Student: The target is a GNAT family N-acetyltransferase from Acetobacterium: MGDIMETIHEGKNKFYIGADEDDPIAQVNFSLENENKIVIEHVYVSRELREQGIGKILVEKMVDYAREEHKKITSRCSYADEILTKNKEYADIYEQQ

The starting nanobody, numbered sequentially along its chain, is: QVQLQESGGGLVQAGGSLRLSCAASGSVSDIIIMGWYRQAPGKQREFVAISGNILRILAGSVKGRFTISRDNAKNTVYLQMNSLEPEDTAVYYCNVLRRDVFYWGQGTQVTVSA

Co-folded model of the target and the binder:
Amino acid sequence: MGDIMETIHEGKNKFYIGADEDDPIAQVNFSLENENKIVIEHVYVSRELREQGIGKILVEKMVDYAREEHKKITSRCSYADEILTKNKEYADIYEQQ
Amino acid sequence: QVQLQESGGGLVQAGGSLRLSCAASGSVSDIIIMGWYRQAPGKQREFVAISGNILRILAGSVKGRFTISRDNAKNTVYLQMNSLEPEDTAVYYCNVLRRDVFYWGQGTQVTVSA
């Protein structure tokens, strides 16, 4: 299997990788708790792409999105909570629940 | 700890090309992803490209113009930027994911004049 070339796409309350929003190879789903707070709900990475850091890139994408929207970020997803906690750069916008 | 050193930025006219380099040093075992983000004046940092083991991801706005490559023996990632536009003007930051932690370079300025 050769190299895979992809783009991060914006979907409905998600960012995803893959040709089809309904069948992505990886995605991060989010919701708005209120107009000032984004909640990461779930991170999915297909089995073939696990342990290659793709989920962590999607969490970073959520941080960049939250900063652009001038919002705080929190999470209901333990995977995302771990990444957000370990990266001190996110402390200014990460509200751990 | 991982230290990152970017190089290759500069001033170029629209339509021109630049090649950015970023060398990682320090604790470089277990680097999973190397890539590039950028921040234009007055804007938030945005994703440009990453190179993982088998996956390359590029922002839609640079697809077809930018190419990412990596020399694992030197722990160095490259961004070849062709057909540059004034909208590409930004500080470009090298980014590395090692285990669960992102490391960021100090940035290199790219300025594209009309």

Tutor: All structures and outcomes here are computed from models of the interface, not measured.

Student: What does the first step, F102E in CDR3, do?

Tutor: It is predicted to be very harmful. The binder's F102 lies against target K56, I57 and E60, and its backbone hydrogen-bonds to N87. Glutamate forms a salt bridge with K56, but gives up I57 and N87 and sits near the like-charged E60. In this setting, the new ion pair apparently cannot repay those costs.

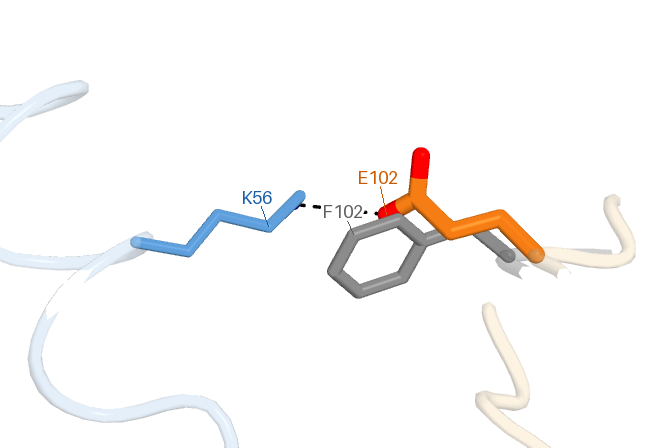
F102E near target K56, with the old binder laid onto the new pose, the old side chain gray, the new one orange and target residues blue. These views use one predicted model apiece and draw its polar contacts as dashes; only those that persist from model to model count as bonds in the text.

Student: And I32T/I54F/R56V/L97Y?

Tutor: The predicted effect is strongly negative, and the complex cannot be modelled reliably. In the starting design, binder I32 touches target Q52, binder I54 touches L49 and Q52, R56 pairs with D3, and L97 rests on G53 and K56. With all three CDRs altered, no single cause stands out.

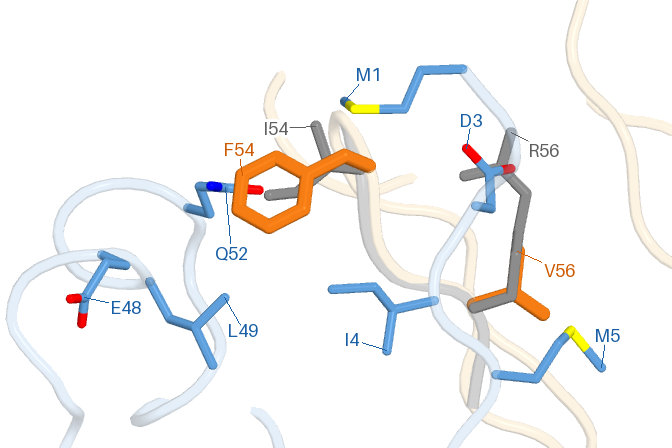
I54F and R56V with target D3, I4, M5, L49 and Q52.

Student: What about L55P/F102S?

Tutor: This pair is predicted to be very harmful, with no dependable pose. Binder L55 in CDR2 nestles against target I4, E6 and I54, between residues that make backbone hydrogen bonds to the target. Proline could distort that stretch, while serine removes the ring at 102.

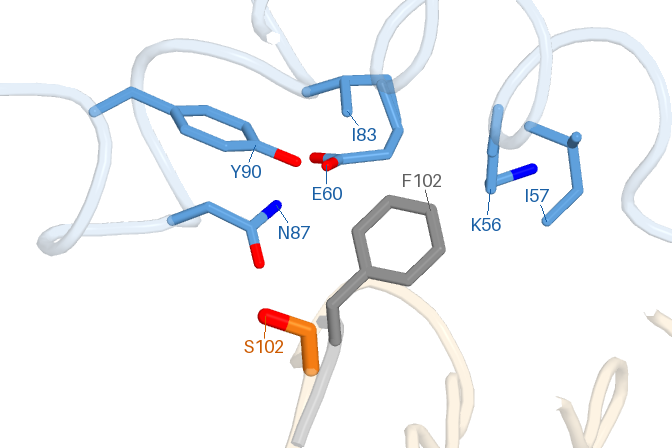
F102S laid onto the earlier design's pose, near target K56, I57 and E60.

Student: How does I32S/F102H fare?

Tutor: Its predicted effect is negative. Binder S32 adds a hydrogen bond to the backbone of target Q52, and H102 makes one to E60. However, position 102 lets go of K56, I57 and N87, and the binder's framework loses some packing. The polar gains seem not to cover the losses.

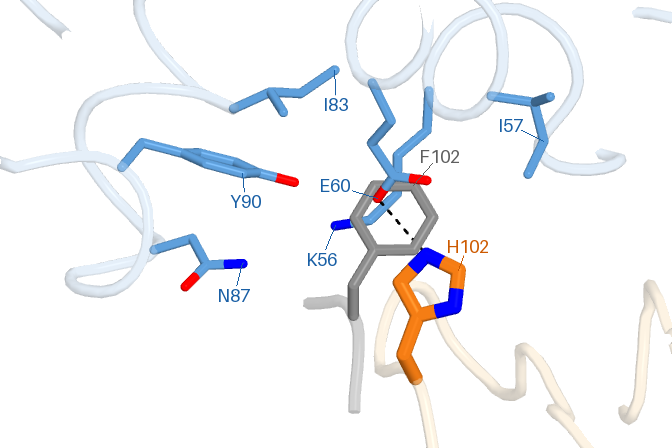
F102H with target K56, I57, E60 and N87.

Student: What happens with L97M?

Tutor: The prediction is that it does great harm. Methionine at this CDR3 position keeps target K56 but loses G53, and binder I54, D100 and W104 each shed some packing. Branched leucine may seat the loop against the target helix better than a flexible chain does.

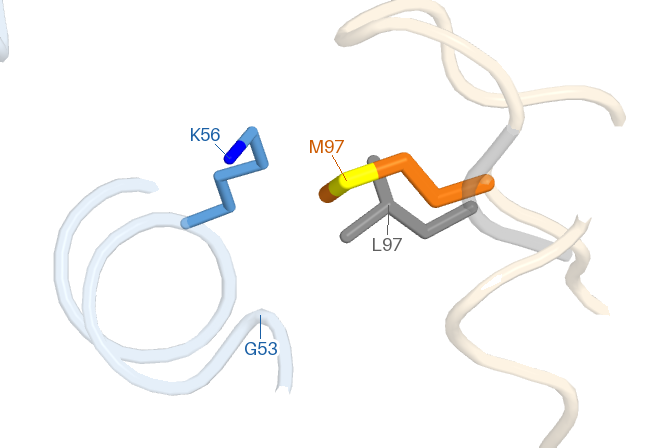
L97M with target G53 and K56.

Student: And I32T/F102M?

Tutor: That is predicted to be harmful. Binder T32 still touches target Q52, but M102 retains only K56, and nearby D100 loses its salt bridge to that lysine. The visible damage is around CDR3, though the two substitutions cannot be separated.

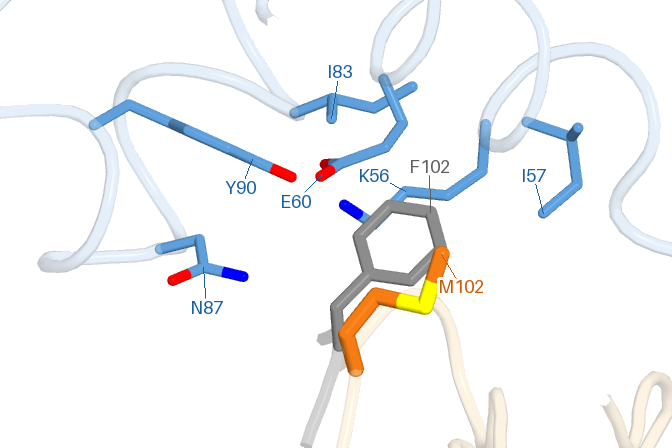
F102M with target K56, I57, E60 and N87.

Student: What does D100H do?

Tutor: It has a large negative predicted effect and leaves the binder's placement uncertain. In the current lead, D100 in CDR3 forms salt bridges with target K56 and K86. A bulkier, mostly neutral histidine cannot replace that charge, which probably matters more than easing the repulsion from target E82.

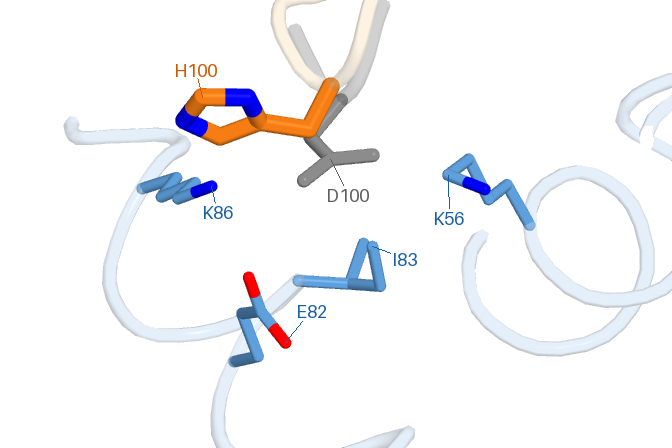
D100H laid onto the earlier design's pose, near target K56, E82, I83 and K86.

Student: How about R56Y/F102Y?

Tutor: These are predicted to be very harmful together, and no trustworthy pose emerges. Tyrosine at binder 56 cannot keep arginine's salt bridge with target D3, and at 102 it adds a hydroxyl to a ring already close to K56, I57 and E60. Either could be responsible.

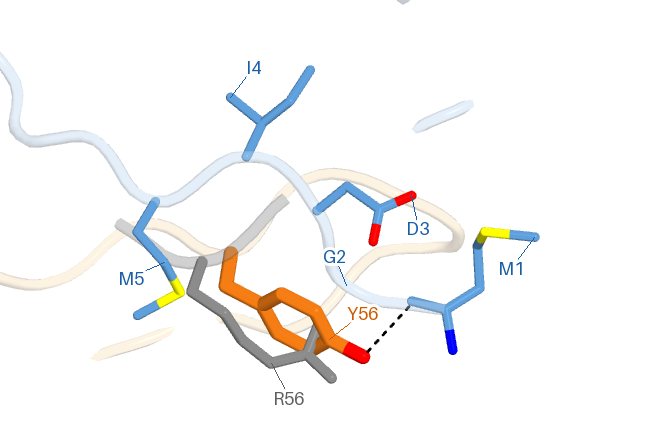
R56Y with target residues M1 through M5.

Student: What about L55I?

Tutor: It is predicted to be very helpful, and becomes the current lead. Binder I55 keeps target I4, E6 and I54 and also reaches L49, extending a largely hydrophobic contact. Isoleucine branches next to the backbone and favors extended chains, so it may also steady CDR2's backbone pairing with the target.

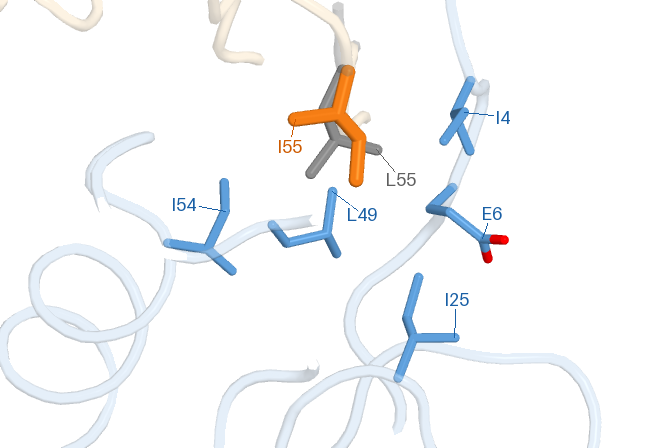
L55I with target I4, E6, I25, L49 and I54.

Student: And I32K/I54T/I57L/F102D?

Tutor: Against the new lead, the predicted effect is negative. Binder K32 pairs with target E51, T54 hydrogen-bonds to Q52, L57 gains target I17 and I57, and D102 pairs with K56. Yet 102 loses its packing, binder 54 leaves L49, and I33 slips off target G53 and I57. Attractive new contacts do not guarantee a net gain.

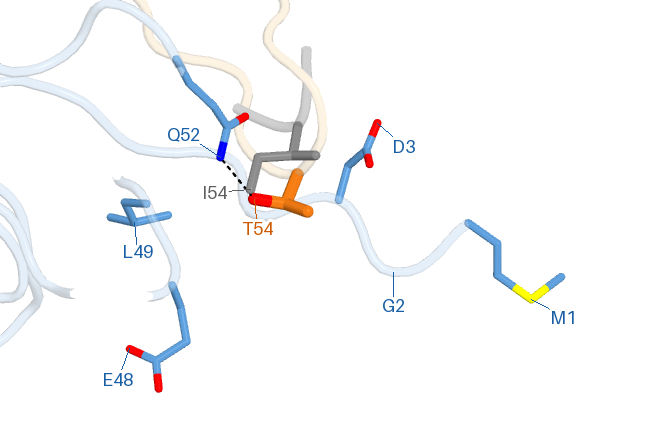
I54T with target E48, L49 and Q52.

Student: What comes of I57T/L58P?

Tutor: The pair is predicted to be highly harmful, with no reliable pose. Binder I57 covers target E6, T7 and I8, while L58 touches M5 and hydrogen-bonds through its backbone to E6 and T7. Threonine offers less hydrophobic surface and proline lacks an amide hydrogen, so both could undermine the pairing.

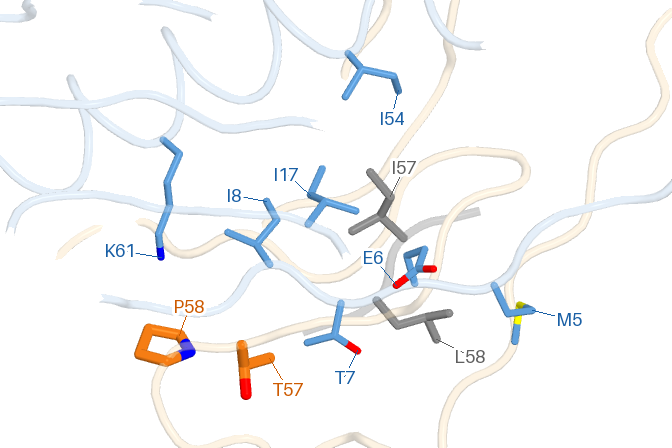
I57T and L58P laid onto the earlier design's pose, near target M5, E6, T7 and I8.

Student: And I57L alone?

Tutor: It is predicted to be harmless, but no improvement, so the current lead stays. Binder L57 keeps target E6 and I8 and trades T7 for I17, while framework R45 loses a salt bridge to D64. Either hydrophobic shape seems to fit.

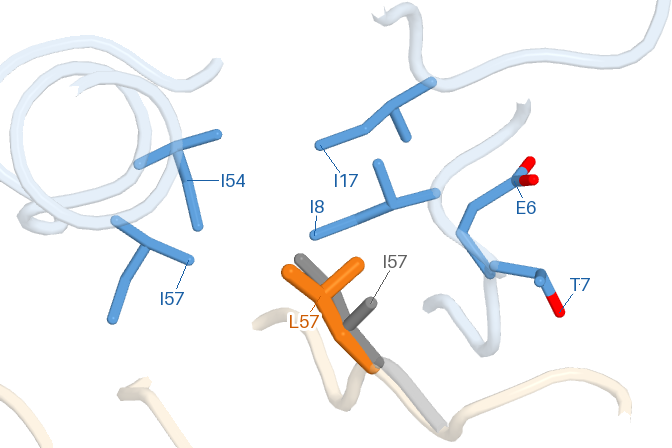
I57L with target E6, T7, I8 and I17.

Student: What does I32R do?

Tutor: Its predicted effect is negative. Arginine at this CDR1 position touches target Q52, as isoleucine does, without pairing with nearby E51. Binder G60 even gains a backbone hydrogen bond to T7, so the contacts leave the decline unexplained.

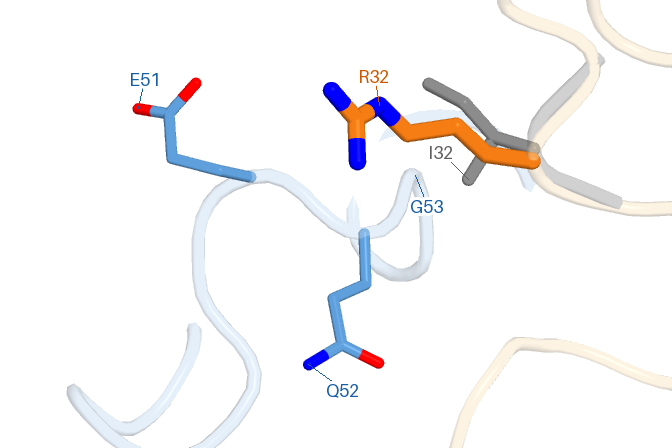
I32R with target E51, Q52 and G53.

Student: How does I32L/I55L/L58V/D100S turn out?

Tutor: It is predicted to do severe harm, and the pose is unresolved. It undoes the helpful I55, removes the charge facing target K56 and K86, and reshapes the side chains touching Q52 and M5. The first two are plausible culprits, but neither is isolated here.

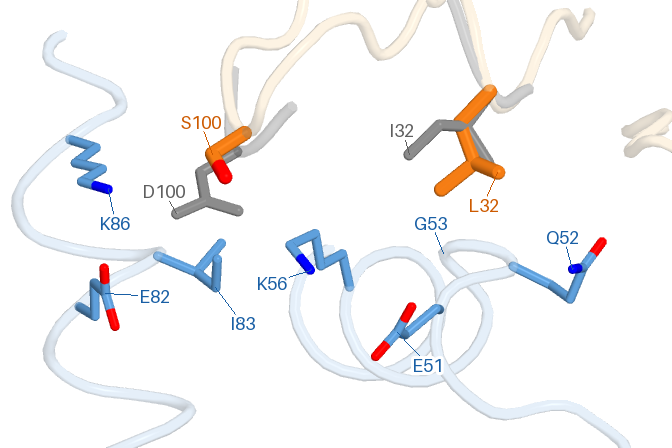
D100S and I32L laid onto the earlier design's pose, near target Q52, K56 and K86.

Student: And I33Y/R56S/I57P/L58F?

Tutor: The predicted effect is strongly negative, without a credible pose. Tyrosine may crowd target G53 and I57, where binder I33 sits. The other substitutions rewrite the CDR2 stretch running along target D3 to I8, removing a salt bridge and putting proline amid the backbone pairing.

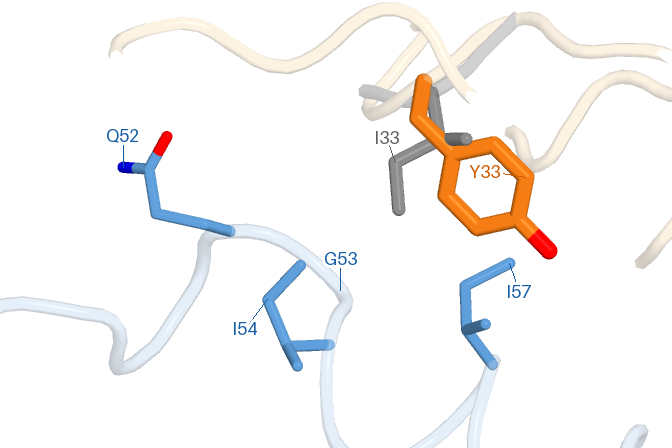
I33Y laid onto the earlier design's pose, near target Q52, G53, I54 and I57.

Student: What about I32R/I33S/I54T/I57L?

Tutor: This combination is predicted to be helpful, and takes over as the current lead. Binder R32 now forms a salt bridge with target E51. S33 gives up its packing to hydrogen-bond with the Q52 backbone, and T54 bonds to Q52 and the E48 backbone. L57 adds target I17 and I57, though binder R45 loses salt bridges to E60 and D64. Since I32R alone is harmful and I57L neutral, the gain may depend on the smaller polar residues at 33 and 54, or on the group fitting together.

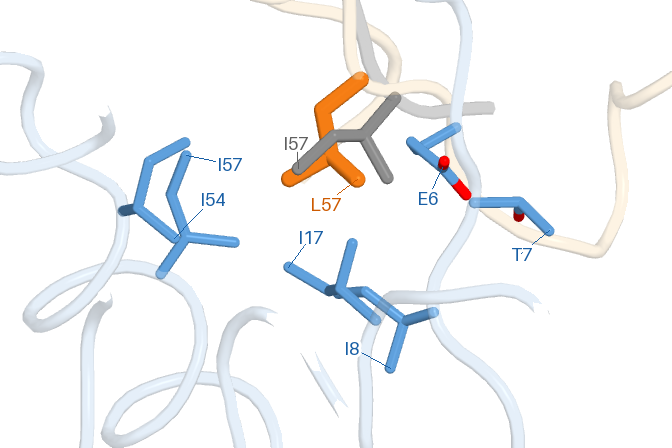
I57L with target E6, T7, I8, I17, I54 and I57.

Student: What happens with I50V/F102E?

Tutor: The predicted effect is positive, and both substitutions join the current lead. Binder V50 in CDR2 still touches target I57, E102 adds a salt bridge with K56, and R56 shifts from target D3 to G2. Unlike in the first step, F102 by now touches only K56, so replacing it probably sacrifices less. The credit still belongs to the pair.

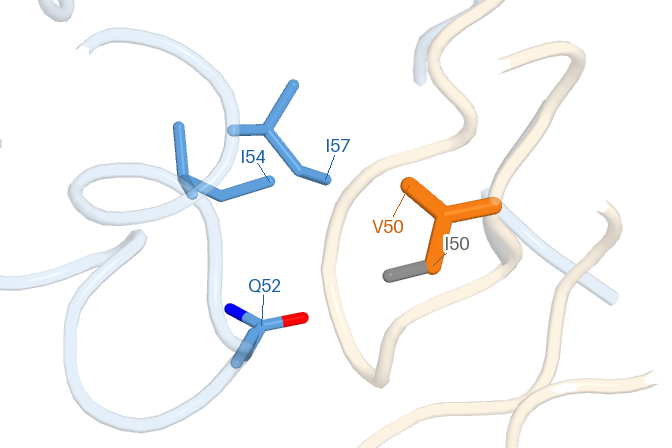
I50V with target Q52, I54 and I57.

Student: And S29F/D30G/R32N/E102D?

Tutor: The set is predicted to be harmless, with no gain, so it is not carried forward. Binder positions 29 and 30 make no lasting contact before or after. N32 replaces the salt bridge to target E51 with a hydrogen bond to its backbone, and D102 keeps the pairing with K56. Preserving both partners may explain the tolerance.

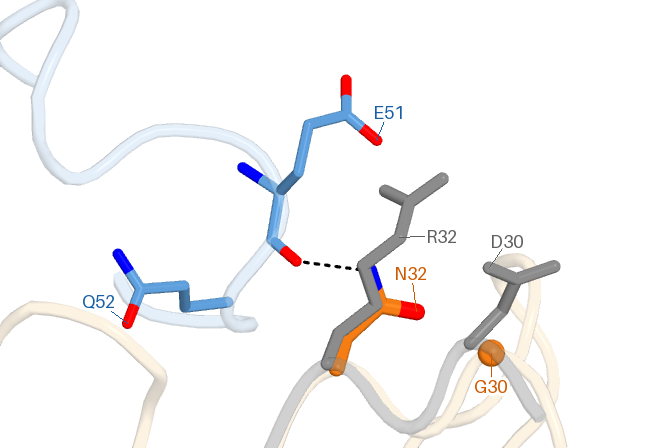
R32N and D30G with target E51 and Q52.

Student: What does T54V/E102F do?

Tutor: It is predicted to be harmful. Valine resembles threonine but lacks the hydroxyl, so binder 54 loses its side-chain hydrogen bonds to target E48 and Q52, despite gaining a backbone bond to I4. F102 touches K56 without a salt bridge. Both polar losses may contribute.

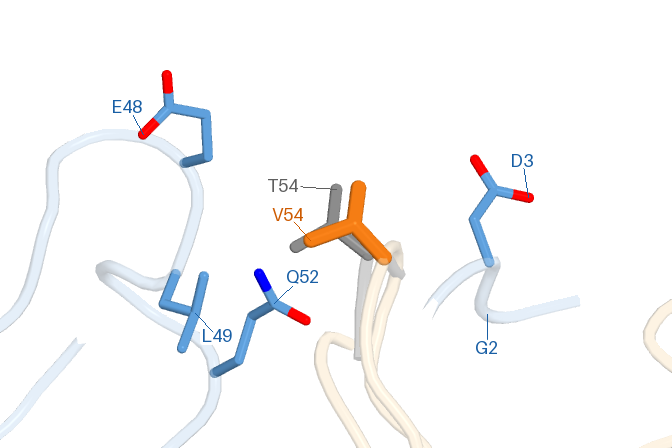
T54V with target E48, L49 and Q52.

Student: Which design is best overall?

Tutor: The one carrying I32R/I33S/I50V/I54T/L55I/I57L/F102E, with a confidently modelled interface and a large predicted improvement over the start: QVQLQESGGGLVQAGGSLRLSCAASGSVSDIRSMGWYRQAPGKQREFVAVSGNTIRLLAGSVKGRFTISRDNAKNTVYLQMNSLEPEDTAVYYCNVLRRDVEYWGQGTQVTVSA

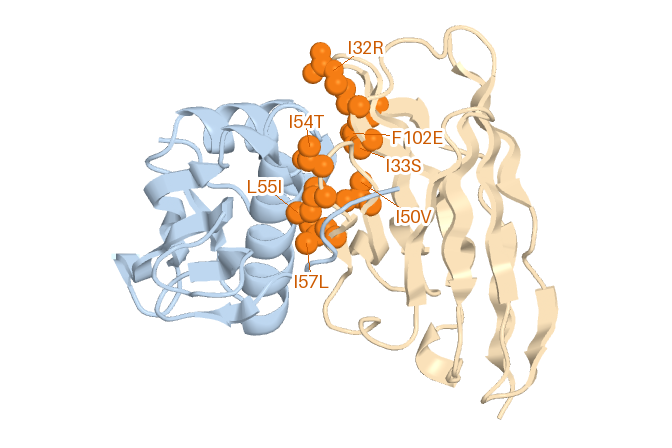
The final complex, with the target pale blue, the binder pale orange and side chains that differ from the start as orange spheres.

Student: So what does this target want from a binder?

Tutor: The predictions favor a CDR2 whose backbone, at binder 56 and 58, pairs with target I4 to T7. Hydrophobic side chains flank that pairing: isoleucine at 55 against target L49 and I54, the clearest single gain, and leucine or isoleucine at 57 against I8. Binder F47 and V50 cover target I57, while Y37 and R45 engage E60 and E89.

Around target E48, E51 and Q52, they favor a polar group: serine at binder 33, threonine at 54, and arginine or asparagine at 32. With those in place, an acidic residue at 102 suits target K56, although the starting interface prefers phenylalanine there.

They disfavor methionine at binder 97 and histidine at 100, at least in the starting design, even though D100 makes no steady contact in the final one. Every variant with proline in the paired CDR2 stretch or a replacement for R56 also fares badly, though always alongside other substitutions. Above all, they argue against adding a charge or hydrogen bond without weighing the packing it displaces.